# Fitting a minibinder to a bacterial NRDE family protein

How does a small protein cover an oily patch while also satisfying the charges beside it? That was the problem posed by this bacterial NRDE family protein, where exposed hydrophobic side chains lay next to arginines and acids.

The target sequence: MCLIAFDWQPDSDRPLVMVANRDEYFNRPTQYMDQWSDQPGIIAGRDLKASGTWLGVNTNTGHFAALTNIRHPRYRAPGALSRGGLVAGFLTTDLSADQYCRQVYQNRTQYSGFNLLLFDGRELRYVSSEHPPLIISPGLHGLSNAGLDSNDWPKVVSARKKLSRWMEMTGATNTLASLLNSRELAPLTELPETGIDRSIEHLLSAEFIHMEGYGTRCSTALIWQKECVEITEISYDPHGNILNTTQFNRLISTD

The starting binder, 63 residues forming two helices joined by a loop: DDDDDDERRRRRKKRRSRIIEKLFQLALKIMNEIAKKSGGDISEDADEDLLFAFMLEISKFAQ

Backbone model:
Amino acid sequence: MCLIAFDWQPDSDRPLVMVANRDEYFNRPTQYMDQWSDQPGIIAGRDLKASGTWLGVNTNTGHFAALTNIRHPRYRAPGALSRGGLVAGFLTTDLSADQYCRQVYQNRTQYSGFNLLLFDGRELRYVSSEHPPLIISPGLHGLSNAGLDSNDWPKVVSARKKLSRWMEMTGATNTLASLLNSRELAPLTELPETGIDRSIEHLLSAEFIHMEGYGTRCSTALIWQKECVEITEISYDPHGNILNTTQFNRLISTD
Amino acid sequence: DDDDDDERRRRRKKRRSRIIEKLFQLALKIMNEIAKKSGGDISEDADEDLLFAFMLEISKFAQ
Repeated sequence: MCLIAFDWQPDSDRPLVMVANRDEYFNRPTQYMDQWSDQPGIIAGRDLKASGTWLGVNTNTGHFAALTNIRHPRYRAPGALSRGGLVAGFLTTDLSADQYCRQVYQNRTQYSGFNLLLFDGRELRYVSSEHPPLIISPGLHGLSNAGLDSNDWPKVVSARKKLSRWMEMTGATNTLASLLNSRELAPLTELPETGIDRSIEHLLSAEFIHMEGYGTRCSTALIWQKECVEITEISYDPHGNILNTTQFNRLISTD
Repeated sequence: DDDDDDERRRRRKKRRSRIIEKLFQLALKIMNEIAKKSGGDISEDADEDLLFAFMLEISKFAQ
């Protein structure tokens, strides 16, 4: 599961401000966010098995991508291709976000349900299994396991409100990375419909997931500026305690 | 009498919810062990899909 909130202001000094939580099994072997040794411009976590990722940047190309899965009964089966390849593919390609989005949408049936955010240094784009490529409008947005800005998801609404308030204050990625820290479950009457039982949906309704063996494993904050990107990632243990905090400040090559 | 039927329906629904939650927690335990042992053989993406399939199957018993 994933929760992303972001502010897109293309004409500002900070065009993209984003915070995201990633939920995972605590016993899964994974490489936390780091510079990739075989592709040094890439800063992302890494699935050690598939070499894919869900969120990352390439500082040599000025690319950013992030992904969430769609939870819906029509996507119960895995696709022929791993969705983690969608993010890694954009981070390693010379294609623009526009060109890449069109290819992803054309081939969307090869993947299980996904939402994909793409930034190529110019425009922020969205594409999903269910939505053709879209240029994201300026402003606050939220994304979890439905479509972009699904307001019937309490944590999407809450995450956008929290980011709006944070944007009114002076801060950096180290304060942003802990923004989505509420373990409060949504009211039973406000749960989204994803085809699963309401009692299961209720357990998944918090911003910060805390269950035995499964929960929010990392939180990532990103601030994209004209010439650089700042990133803070906090990783958590099975009890929700901070294991590590890693920060990156990198110049962006736009050419 | 109508109150007794509503009370009985409410207790049955609560009992089913507890069973569903326990089944979901069991699925998470199983998947967590699979991710530990087979993390090199199964992608993170495939693990997420399998978990969602478990959630859907468990949910059918609730209906």

Every structure and outcome here was computed from modelled interfaces, and none was measured. Each mutant was built on the best design so far and compared with it. Residues belong to the binder unless assigned to the target.

## The hydrophobic face

The first mutant was F52K+L56M. F52 had rested against target R71, H72, P73, R76 and I196, with L56 covering part of the same surface. Here the swaps sharply lowered predicted binding. No reliable pose emerged, perhaps because lysine replaced a broad ring with a positive charge near arginines.

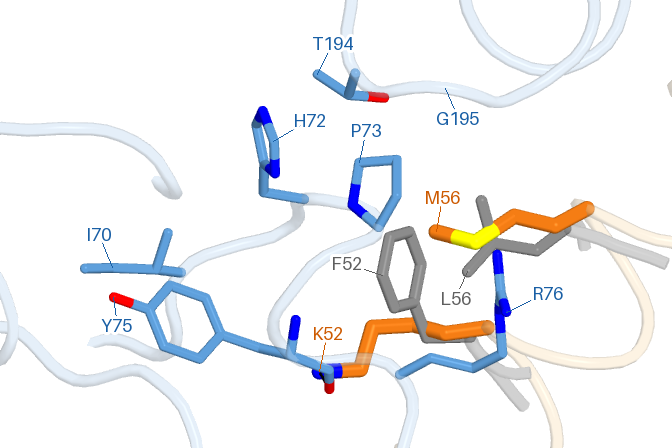
F52K+L56M near target H72, P73 and R76, with old side chains gray, new ones orange and target residues blue. The close-ups each come from a single predicted structure, whose polar contacts are dashed; a bond that most other predictions lack is treated as absent in the text.

In L28K+L51H+A53D, L28 had touched target M211 and Y214, L51 had met target Y25 and Y214, and A53 had grazed target R76. With these swaps, binding was expected to be far poorer. The model could not place the binder confidently; making both leucines polar may have spoiled the hydrophobic contact.

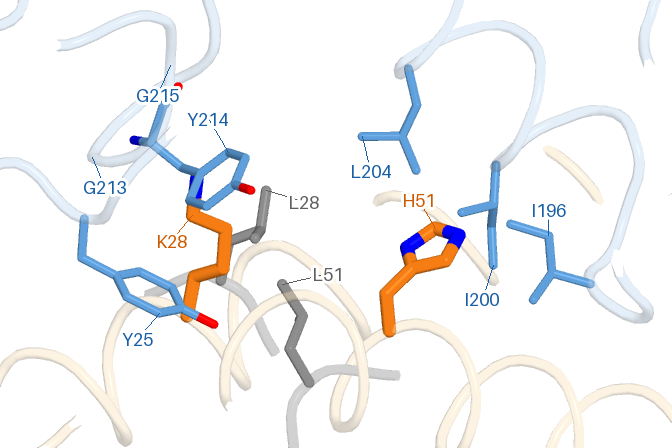
L28K+L51H overlaid on the earlier pose, near target Y25 and Y214.

L28K+E44D changed that same leucine along with E44, which had formed a salt bridge with target R22. This mutant was predicted to engage the target much less strongly, and its pose was uncertain. Having appeared in both mutants, the lysine at 28 was the natural suspect.

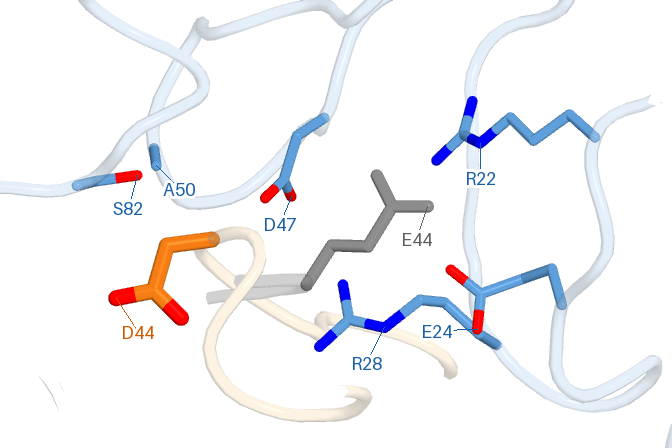
E44D overlaid on the earlier pose, near target R22, E24 and R28.

F52Y+L56D returned to the pair lying against target P73 and R76. The change seemed to hurt predicted binding. Y52 reached target L204 but lost H72 and P73, while D56 traded its packing for a salt bridge with target R76. The new charge pair apparently did not repay the lost packing.

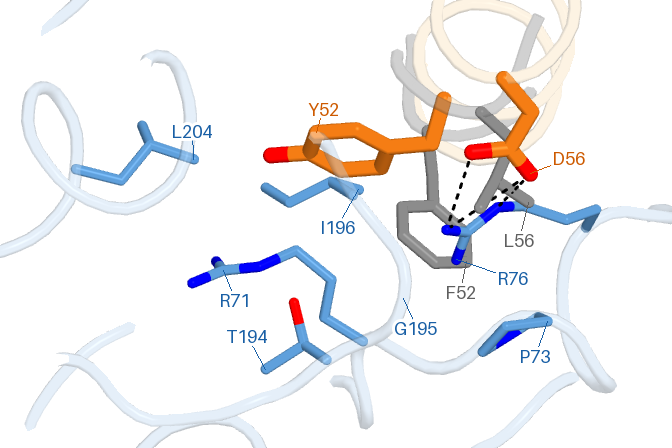
F52Y+L56D near target R71, P73, R76 and L204.

F24M+L51V altered F24, which had nestled among target I200, L203, L204 and M211, and the leucine beside the target's tyrosines. The computed effect was strongly negative. No dependable pose remained, possibly because a flexible methionine and a shorter valine filled this surface poorly.

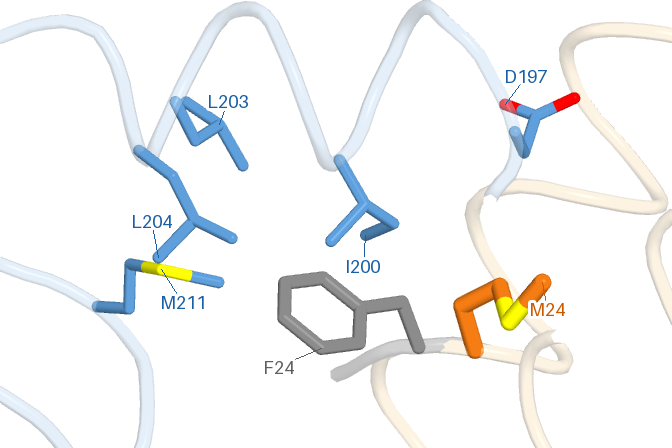
F24M near target I200, L203, L204 and M211.

## The loop and its surroundings

Next came D41Y+S43Y+E57N. D41 and E57 had only brushed target K49 and R76, respectively, and the backbone of S43 had hydrogen-bonded to target R28. Here the swaps greatly lowered predicted binding. With no trustworthy pose, the cause was unclear, though two bulky rings may have disturbed the loop.

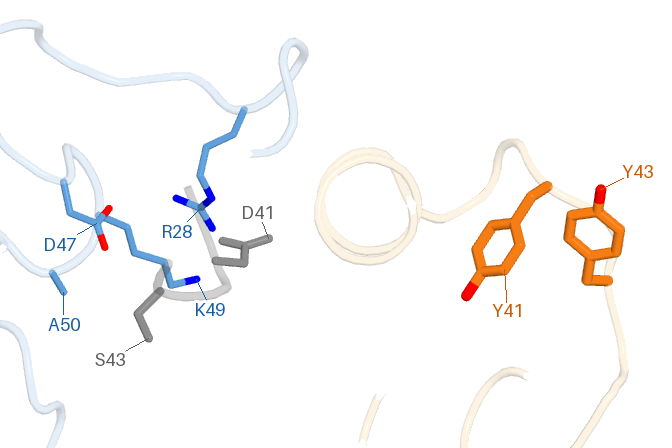
S43Y+D41Y overlaid on the earlier pose, near target R28 and K49.

D41E+A49's native aspartate gave the next pairing, D41E+D49A. D41 had skimmed target K49, while D49 had touched target P78 and paired with R83. With these swaps, binding was expected to be better, and this became the best design so far. E41 made a backbone hydrogen bond to target K49, A49 kept the proline contact, and S17 gained a hydrogen bond to target S199. The lost salt bridge was apparently dispensable, but neither swap could be credited alone.

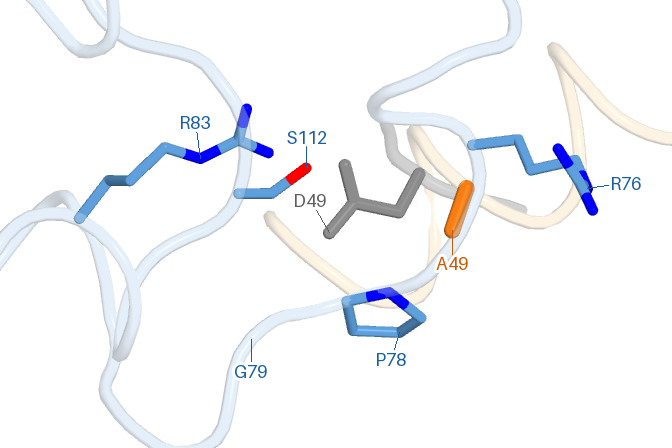
D49A near target P78 and R83.

## Along the two helices

In E21R+K29R, E21 had leaned on target L203 and K29 had scarcely reached target E212. The mutant was predicted to engage the target about as strongly as before and was not kept. R21 added contact with target S199 and R29 paired with target E212, but L51 lost target Y214, perhaps offsetting those gains.

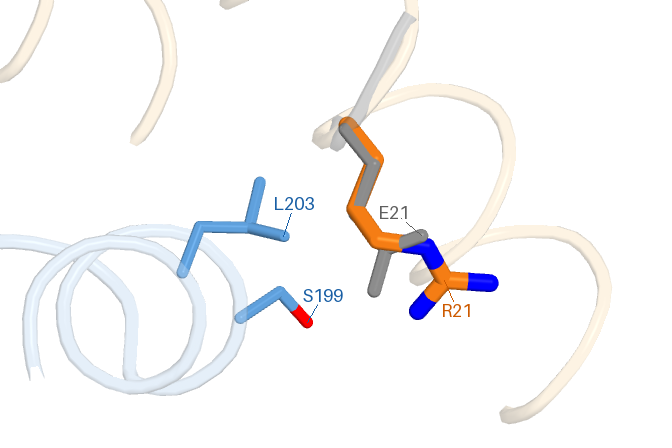
E21R near target S199 and L203.

G39L+M55F changed a loop glycine just touching target P29 and a methionine seated against target I196 and I200. The change seemed to hurt predicted binding badly, leaving no convincing pose. A rigid ring may have crowded position 55, or the loop may have needed glycine's flexibility.

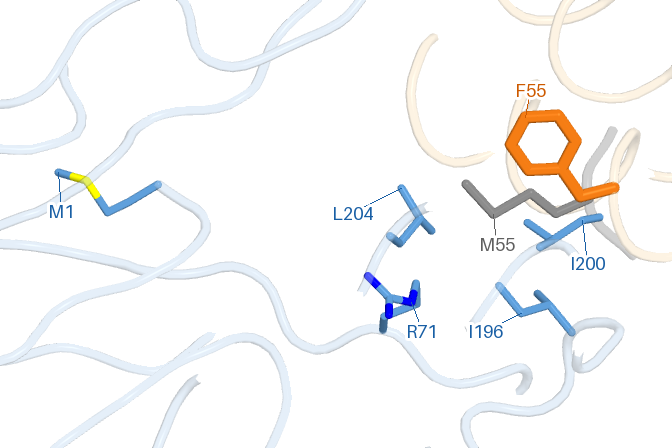
M55F near target I196, I200 and L204.

N32Q+G40E+D45E followed. N32 had hydrogen-bonded to the backbone of target F26 and N27, G40 had grazed target R28, P29 and K49, and D45 had held target R83 by both side chain and backbone. The computed effect was negative. Q32 still bonded to target N27 and E45 kept the salt bridge, but both lost their backbone bonds, as did E41. The longer side chains probably fitted less precisely.

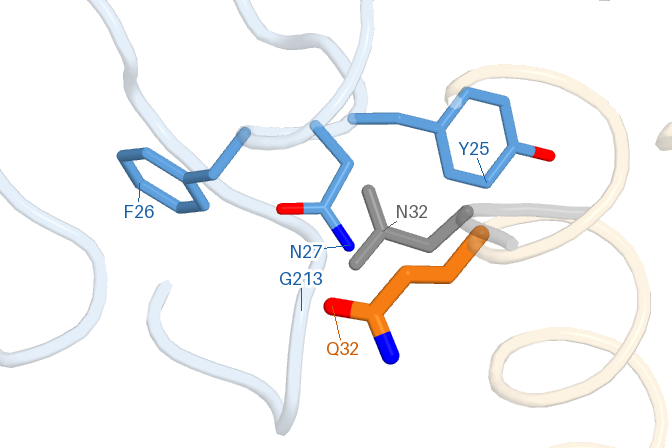
N32Q near target F26, N27 and G213.

## The charged patch and the first helix

E44Q+D47G removed two acids that had paired with target R22 and R28, respectively, while lying near target E24. Here the swaps kept predicted binding steady, and they were not retained. Q44 hydrogen-bonded to target R22, G47 hardly met the target, and E41 formed a salt bridge with target K49. Reduced repulsion may have balanced the lost attraction.

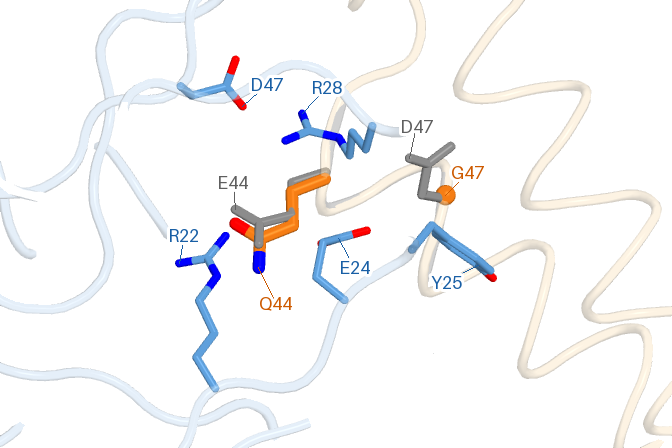
E44Q+D47G near target R22, E24 and R28.

E21K+E48R reversed two charges. E21 had touched target L203, and E48 had bonded to target N69 and paired with R83. With these swaps, binding was expected to be poorer. R48 found target E24 but faced target R22, R28 and R83. Since K21 made the same contacts as the tolerated R21, repulsion at 48 was the likelier cause.

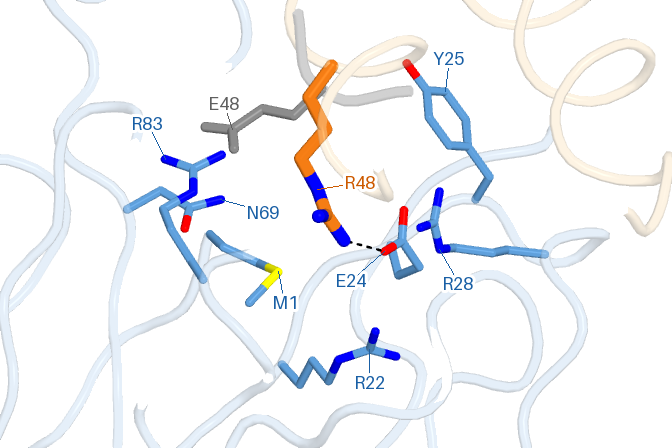
E48R near target R22, E24, R28 and R83.

F24Y+E33V+E41D changed the ring in the hydrophobic patch, an acid barely reaching target N27, and the loop residue bonded to target K49. This mutant was predicted to engage the target far less strongly. Y24 lost target L204, and neither V33 nor D41 held a steady contact. The hydroxyl may have suited the oily patch poorly, although undoing D41E could also have contributed.

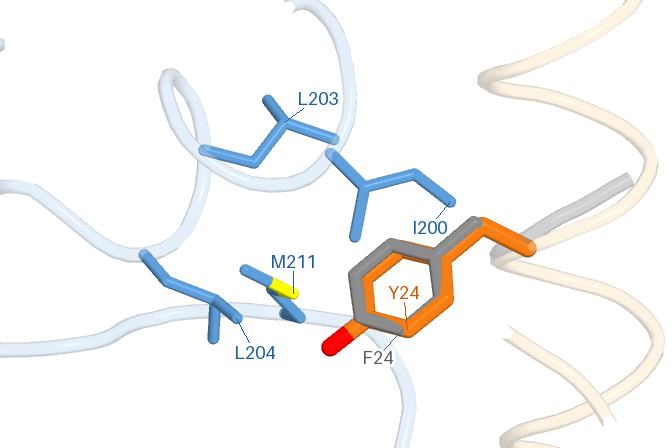
F24Y near target I200, L203, L204 and M211.

In E44D+D47M+S59T, E44 had paired with target R22, the binder's D47 had sat near target R28 and E24, and S59 had bonded to the backbone of target D197. The change seemed to help predicted binding, and it became the best design so far.

D44 paired with both target R22 and R28, M47 lay against target Y25, and T59 preserved the serine's contacts. E41 exchanged its backbone bond for a salt bridge with target K49, while L51 left the target's tyrosines. Plausibly, one acid now served both arginines with less repulsion from target E24, though no swap was isolated. The result also strengthened the suspicion that L28K had been the problem in L28K+E44D.

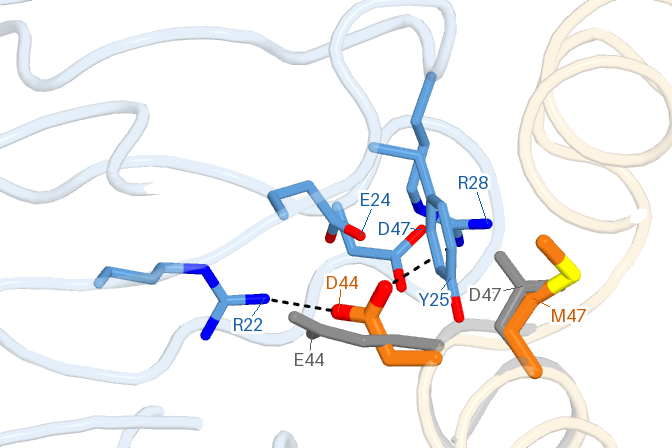
E44D+D47M near target R22, E24, Y25 and R28.

## The rim

D2L+A53N changed two residues with no lasting target contact. The computed effect was neutral, and the mutant was set aside. L2 stayed clear of the target, while N53 hydrogen-bonded to target R76. Such exposed bonds may offer little over bonds to water.

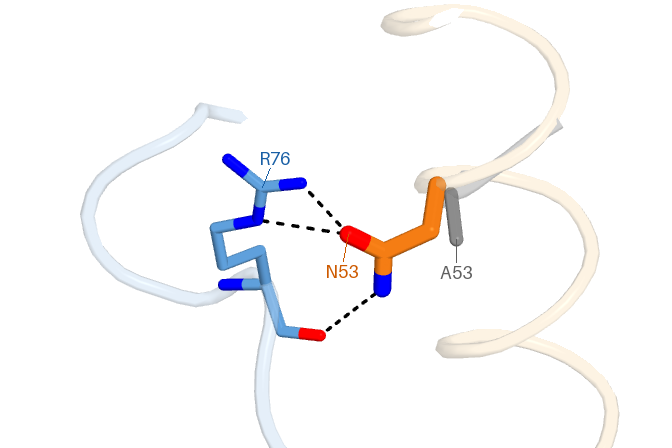
A53N near target R76.

In A35T+E41R, A35 had touched target Y25 and R28, and E41 had paired with target K49. Here the swaps left predicted binding about level and were not kept. T35 gained a hydrogen bond to target R28 and K29 paired with target E212, perhaps compensating for placing R41 beside the target's lysine.

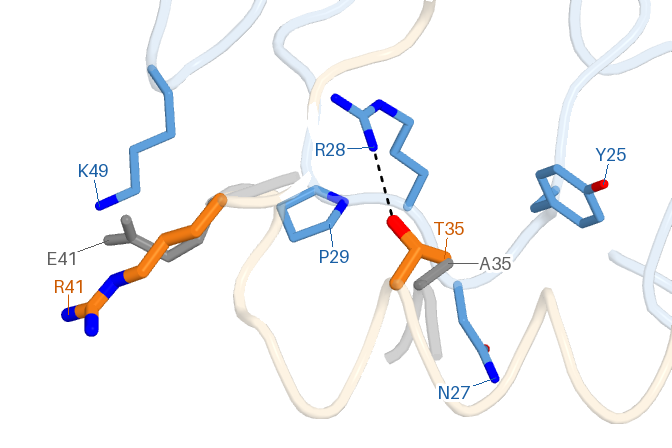
A35T+E41R near target Y25, R28 and K49.

N32D+G40T+A49V altered the asparagine bonded to the target's backbone, the glycine skimming target R28, P29 and K49, and the alanine on target P78. With these swaps, binding was expected to be poorer. D32 kept the backbone bonds and V49 added target A77, but E41 lost target K49 and E48 lost its bond to target N69. Replacing the glycine may have shifted the loop, though the contacts did not single out a cause.

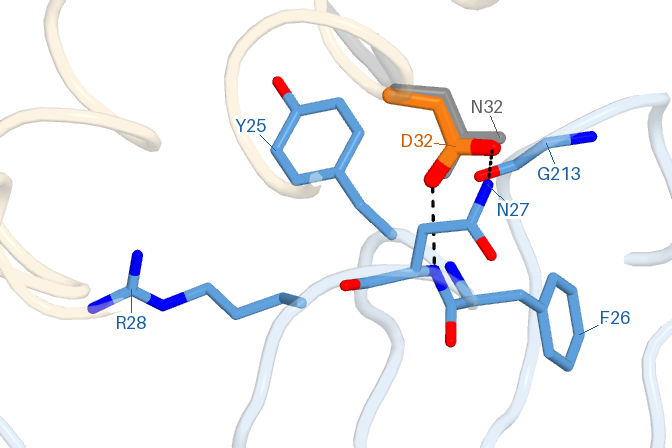
N32D near target Y25, F26 and N27.

## What this target wanted

The best design overall carried D41E+E44D+D47M+A49 in place of the original residues, together with S59T. It had a confidently modelled interface and better predicted binding than the start.

Its sequence: DDDDDDERRRRRKKRRSRIIEKLFQLALKIMNEIAKKSGGEISDDAMEALLFAFMLEITKFAQ

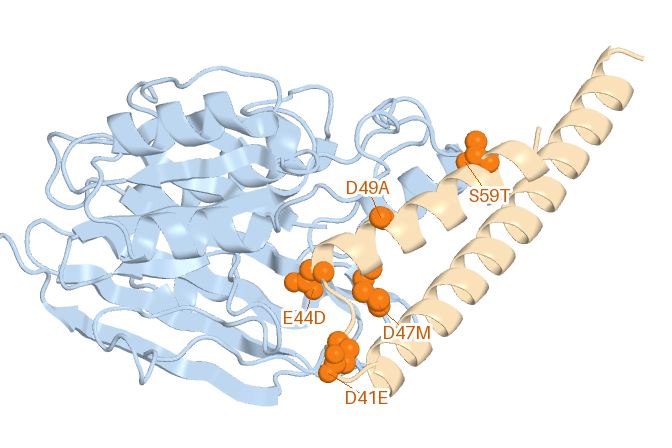
The final complex, target pale blue and binder pale orange, with side chains that differ from the start as orange spheres.

The predictions favored a hydrophobic face: phenylalanine at 24 on the target patch around I200, leucine at 28 against target M211 and Y214, phenylalanine at 52 beside target P73, and M55 and L56 alongside. Around it, they favored short polar residues that reached the target's backbone, namely N32, D45 and serine or threonine at 59. Acids at 44, 45 and 48 matched the target's arginines, while the best combination also had glutamate at 41, methionine at 47 and alanine at 49.

They disfavored mutants that put charge or extra polarity into the hydrophobic face, replaced the loop glycines, or placed a positive charge at 48. Extra polar contacts at the rim brought no clear predicted gain. Because every mutant combined swaps, these preferences for individual positions remained inferences.